Designing a minibinder against a Paraburkholderia ANTAR domain-containing protein

Target sequence: MTETTVTRKSKWRSRNSKASRARERYIERLEQKQAKGRVIQQATRIVMDSRGMSEEDAYQLLRTQAMLKREQIETVAGEIVKAHETLSF

Starting binder sequence: NNSSDEFILLIRIQIMRKRIARKRGGSKARMRRALRRLKREARRLGVVSAEVDRALDEVKRIIRRIQ

The two are predicted to dock like this:
Amino acid sequence: MTETTVTRKSKWRSRNSKASRARERYIERLEQKQAKGRVIQQATRIVMDSRGMSEEDAYQLLRTQAMLKREQIETVAGEIVKAHETLSF
Amino acid sequence: NNSSDEFILLIRIQIMRKRIARKRGGSKARMRRALRRLKREARRLGVVSAEVDRALDEVKRIIRRIQ
């Protein structure tokens, strides 16, 4: 291979690697979005069951707590799911 | 933030209450230890709340009734 050919292939692979990384990041963002939705649903169910409230009321309680804490709702939800998973006796 | 810590703590206490109420076996000693840990956490977080105290007392009463 000539130096010119190697340089073009390196440039081509660099372009393909950037496109591949962009696609990988997009897929990761979608997966994170779905994971956030799952953790919010889990926390909502935990609050419904533990506090004896409707799904709508449990979700609004999460939103209210997120606003009071100045945190994202998935962060509050994660704390609740963690509390549910780590409580042992 | 005391209000935020109180909320999570109440959720933990209510989860414990429900699991103990549904139990099919388990050690009262383990349950009492878990309750003591929650009480210690409440003190560490500086949570002073009649609602937390009532929730902890309810769990204690449920544990007492277990055979």

The site comprises helical stretches of the target and its tail, L87, S88 and F89. Our 67-residue binder lays its first helix across this surface, with F7 against target L61, Q65 and I80, and I15 against target I46, H84 and L87. Side chains from its first and second helices surround target F89.

Every structure and binding outcome here comes from computation rather than experiment. Each round makes a change to the template, the best design so far.

1. How would you describe the impact of V59I on binding? Result: Negative, by prediction. Neither valine nor isoleucine at this position in the binder's third helix keeps contact with the target, so the contacts do not explain the loss.

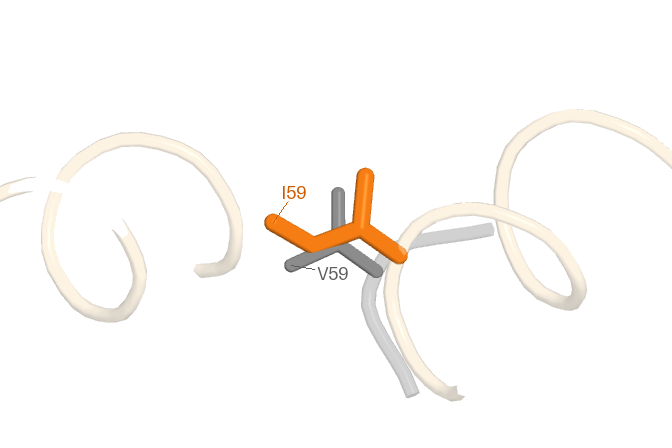
V59I, with the old side chain gray and the new one orange; target residues, blue in other close-ups, are too distant to appear. In every panel, a dashed line is a polar contact in that particular model; the text counts only contacts that most of the models share.

2. How would you rate R19T as a modification? Result: Harmful to predicted binding. R19, in the binder's first helix, hydrogen-bonds to the backbone of target H84 and L87. Threonine still touches target F89 but loses those bonds, probably because it is too short to reach.

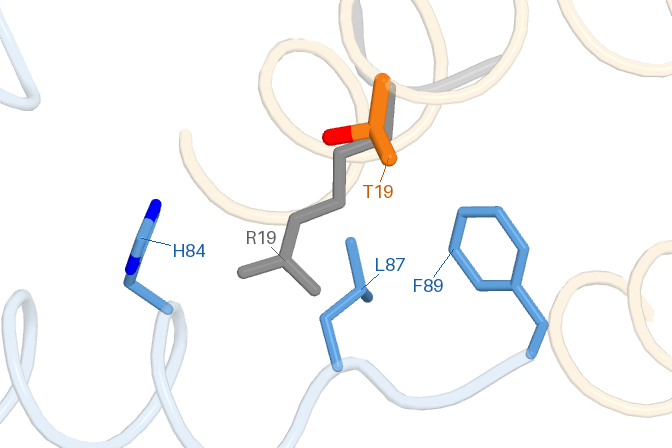
R19T beside target H84, L87 and F89.

3. Does R12L impair binding? Result: Yes, predicted binding is impaired. Leucine keeps this first-helix position against target A83 and adds target H84. Other contacts shift both ways, and the losses include binder I15 against target I46 and binder R17's bond to the target S50 backbone. These may outweigh the gains.

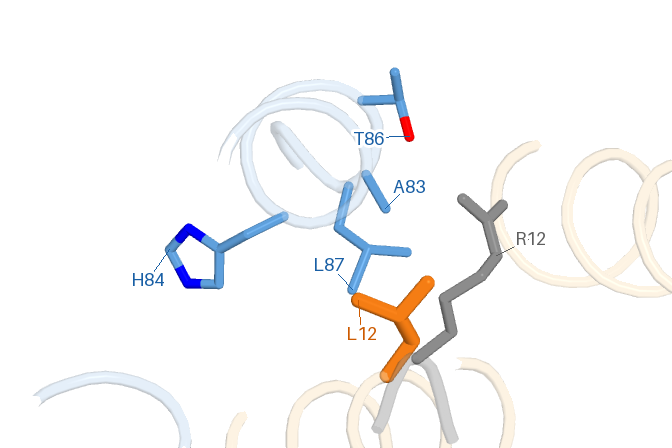
R12L with target A83, H84, T86 and L87.

4. Is it true that I15Y would leave binding unaffected? Result: No, binding is predicted to drop sharply. The binder's isoleucine nestles among target I46, H84 and L87, whereas the tyrosine variant cannot be placed reliably on the target. The aromatic ring is plausibly too large for that space.

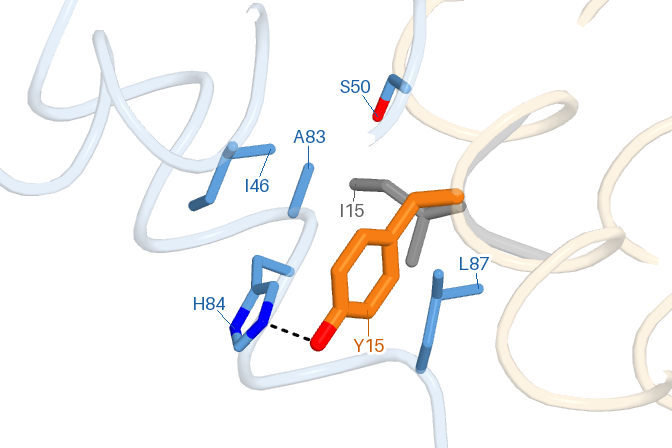
I15Y among target I46, S50, A83, H84 and L87.

5. What impact does S4M have on binding? Result: Negligible, by prediction. Near the start of the first helix, methionine gives up serine's hydrogen bond to target K69 while resting against K69 and target V76. Added nonpolar contact may simply offset the lost bond, and the template keeps serine.

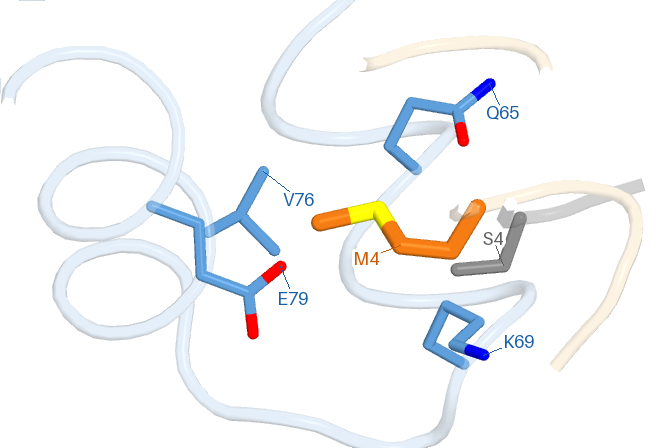
S4M near target Q65, K69, V76 and E79.

6. How does E51S rate as a change? Result: Harmful to computed binding. Binder E51, in the third helix, only grazes target R51, and serine makes no lasting contact. Removing a negative charge near that arginine may cost an attraction that works even without close packing.

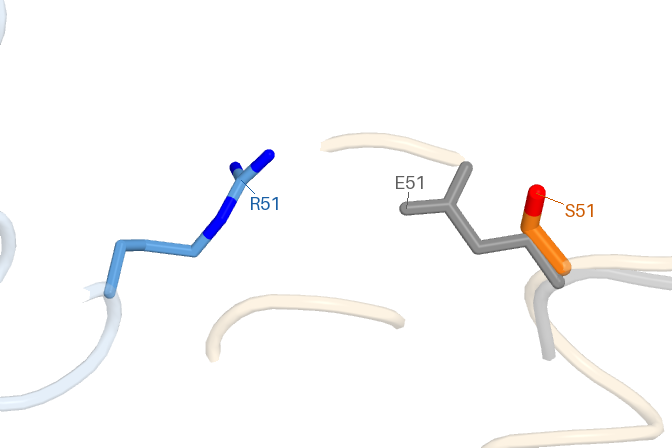
Binder change E51S beside target R51.

7. Does I15V impair binding? Result: Yes, modelled binding weakens. Valine, a carbon smaller, still meets target H84 and L87 but no longer reaches target I46. Binder Q14 and R17 also lose contacts, suggesting that an underfilled position loosens its neighbours on the first helix.

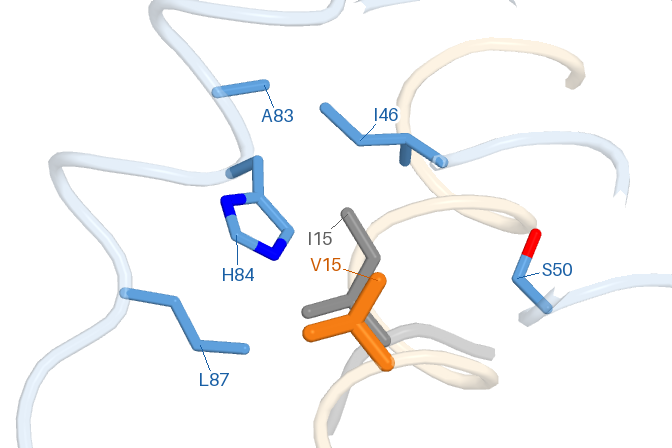
I15V among target I46, S50, A83, H84 and L87.

8. Would I8M leave binding unaffected? Result: No, binding is predicted to rise. Isoleucine at this first-helix position only brushes target K69, E79 and I80. Methionine settles against E79 and I80, probably helped by its longer, flexible chain. Binder R19 also gains a hydrogen bond to target H84 and contact with target L87. I8M enters the template.

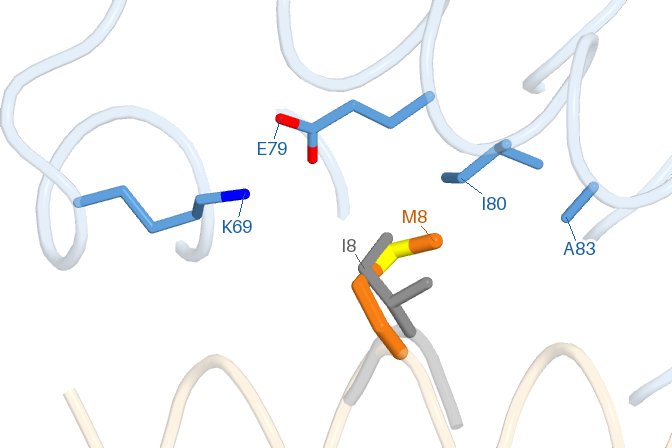
I8M with target K69, E79, I80 and A83.

9. How would you describe the effect of M31R? Result: Negative for predicted binding. Arginine keeps this second-helix position against target F89 and adds a hydrogen bond to its backbone. However, binder R19 stops packing against target L87, and the template's salt bridge from binder R22 to target D49 disappears. The new bond apparently cannot repay those losses.

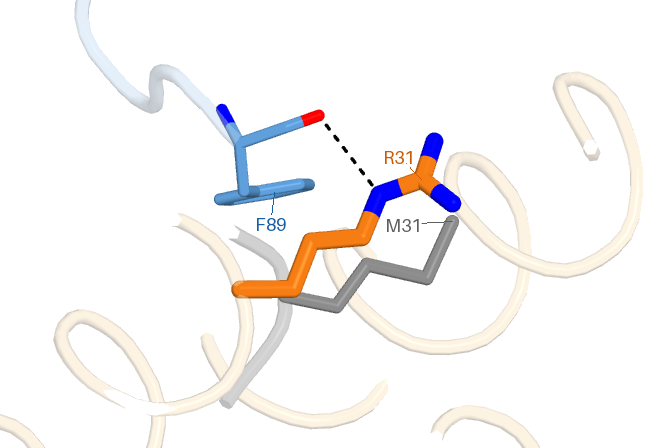
M31R beside target F89.

10. How would you rate I15V with M8 in place? Result: Harmful, the prediction says. Valine again holds target H84 and L87 and loses target I46. This time no other contacts vanish, which strengthens the inference that reaching I46 matters.

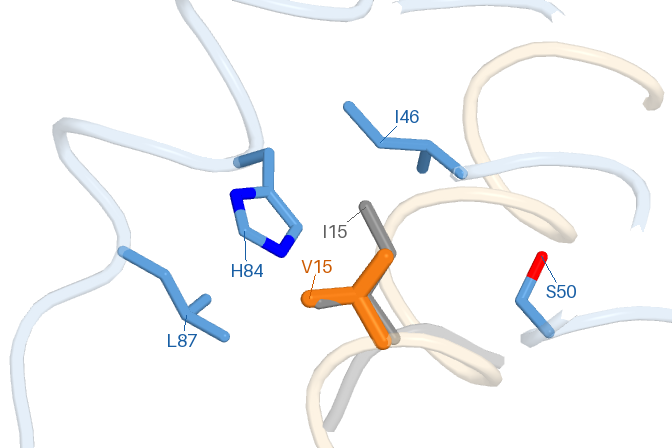
I15V with target I46, S50, H84 and L87.

11. Does I20F impair binding? Result: Yes, predicted binding is severely impaired. Both side chains meet target F89 from the first helix, but with phenylalanine, binder M31 loses F89 and binder R22 loses target D49. The ring may crowd the residues that cradle the target's tail.

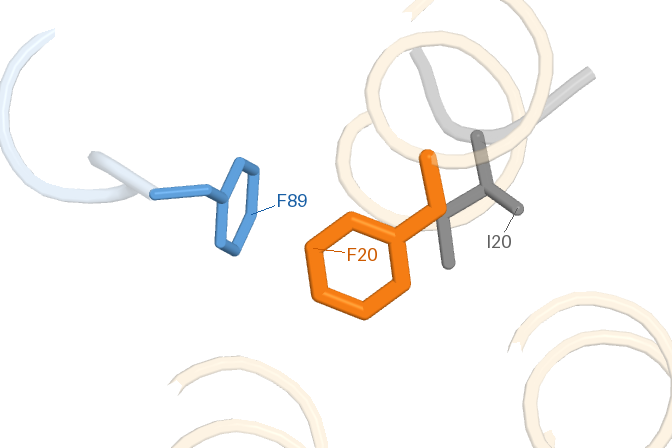
I20F beside target F89.

12. Is it true that I11W would leave binding unaffected? Result: No, computed binding falls steeply. Binder I11, in the first helix, lies against target R51, and with tryptophan no dependable bound arrangement emerges. Excess bulk is a reasonable guess, though there are no new contacts to inspect.

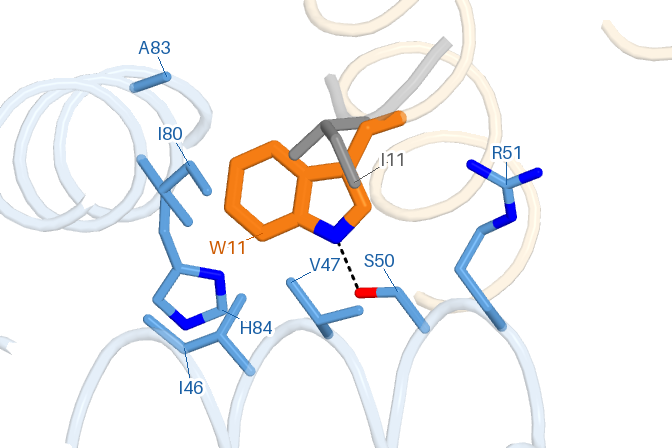
I11W among target I46, V47, S50, R51 and I80.

13. What is the impact of R19H on binding? Result: Strongly negative, by prediction. Histidine touches target F89 but makes none of arginine's hydrogen bonds to target H84 and L87, and binder R22's salt bridge goes too. Like threonine, histidine can form hydrogen bonds, yet seems to lack the reach needed here.

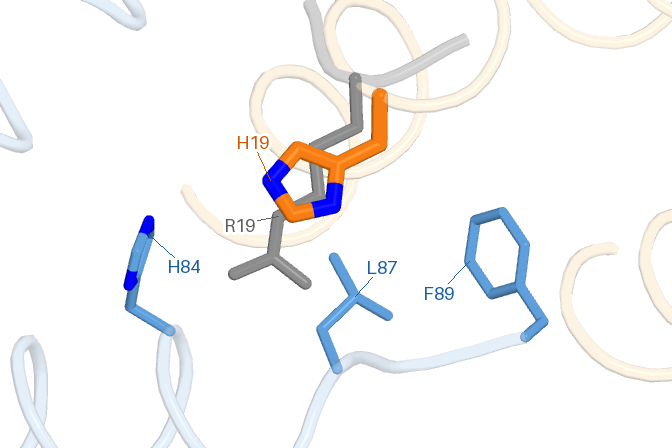
R19H near target H84, L87 and F89.

14. How would you rate M16W? Result: Harmful to modelled binding. Tryptophan retains this first-helix contact with target F89 and adds target L87. Binder L38 now meets F89, but binder I20 and M31 lose it, and binder R22's salt bridge breaks. The large ring probably disturbs the fit around the tail.

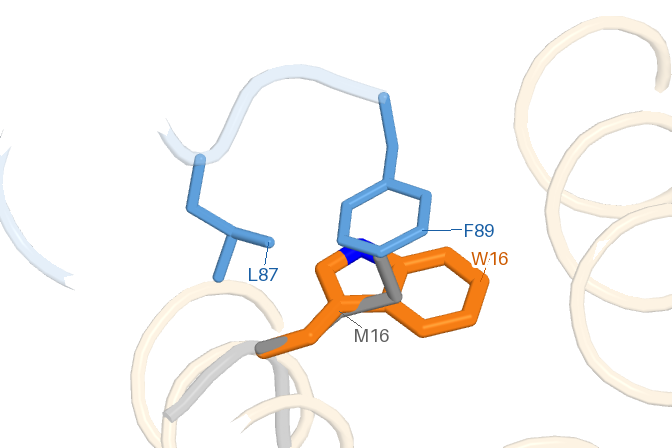
M16W with target L87 and F89.

15. Does I11L impair binding? Result: No, it improves predicted binding. Leucine trades isoleucine's contact with target R51 for target V47 and I80, although binder R19 stops packing against target L87. The two side chains are equal in size, so leucine's different branching probably lets it reach this nonpolar patch without tryptophan's bulk. I11L joins I8M in the template.

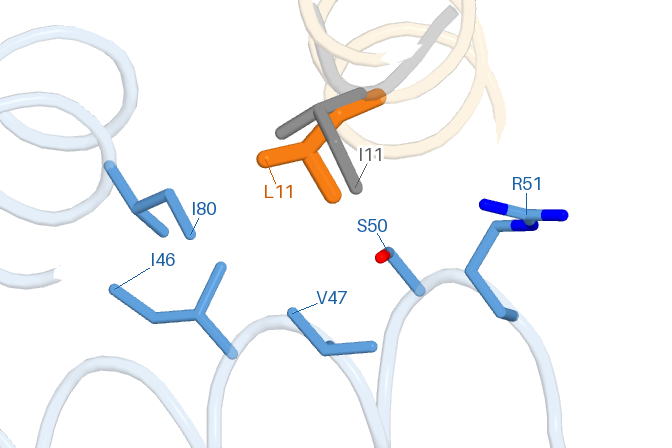
I11L among target I46, V47, S50, R51 and I80.

16. Would R19T leave this template's binding unaffected? Result: No, binding is expected to drop greatly. Threonine rests against target S88 and F89 but again forfeits the backbone bonds to target H84 and L87. Binder S4 also slips from target K69. Better packing at binder positions 8 and 11 appears no substitute for arginine.

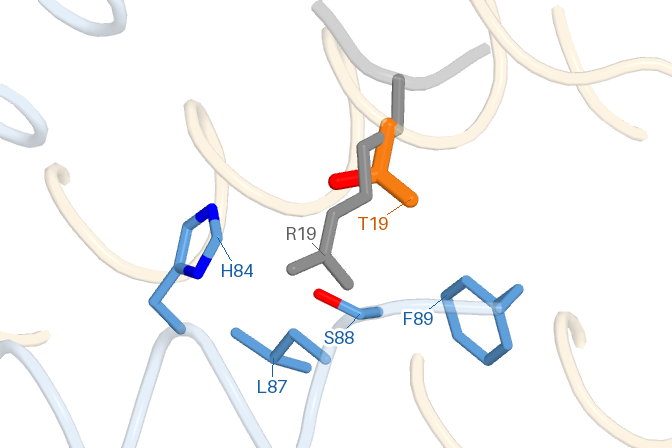
R19T with target H84, L87, S88 and F89.

17. How would you describe the impact of A34I? Result: Negative for computed binding. Alanine and isoleucine both touch target F89 from the second helix, and binder R19 and K23 even gain contacts. The contacts leave the loss unexplained, though crowding is possible and isoleucine favors helices less than alanine does.

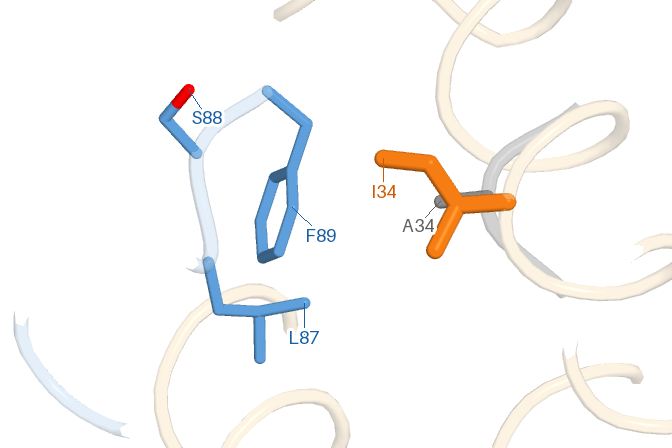
A34I near target L87, S88 and F89.

18. How does R17P rate as a modification? Result: Harmful, by prediction. Proline loses arginine's hydrogen bond to the target S50 backbone. Binder Q14 gains a bond to target R51, but binder F7 loses target L61. Lacking a backbone amide hydrogen, proline may also distort the first helix.

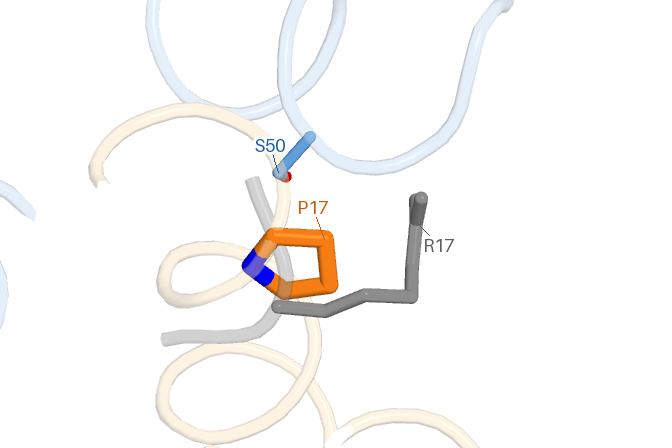
R17P beside target S50.

The best design overall is I8M/I11L, predicted to bind far better than the start and with a confidently modelled interface.

Its sequence: NNSSDEFMLLLRIQIMRKRIARKRGGSKARMRRALRRLKREARRLGVVSAEVDRALDEVKRIIRRIQ

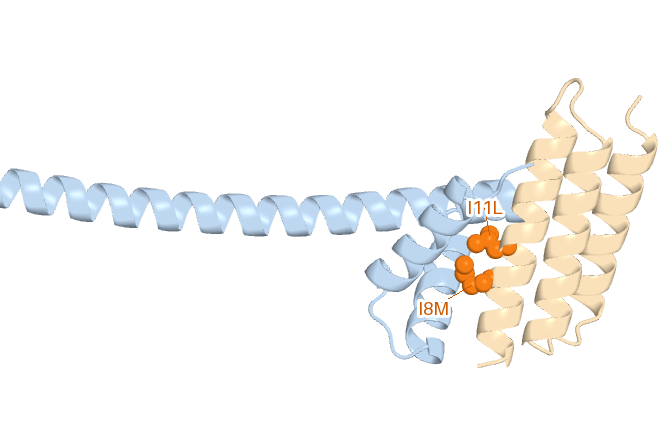
The whole final complex, with the target pale blue, the binder pale orange and the I8M/I11L side chains as orange spheres.

What, then, does this target want? The predictions favor a first helix with well-fitted nonpolar side chains: methionine at 8 against target I80, leucine at 11 against target V47 and I80, and isoleucine at 15 reaching target I46, H84 and L87. Binder F7 shares this face, though it is never varied.

They also favor arginine at binder 19 to bond with the backbone of target H84 and L87, and keeping binder R17 by target S50, R22 by target D49 and E51 by target R51. Around target F89, they prefer the binder's existing M16, I20, M31 and A34.

The predictions discourage large rings at binder 11, 15, 16 and 20, shorter side chains at 15 and 19, leucine at 12, arginine at 31, isoleucine at 34 or 59, and proline at 17. Throughout, they appear to reward a new contact chiefly when the surrounding fit survives it.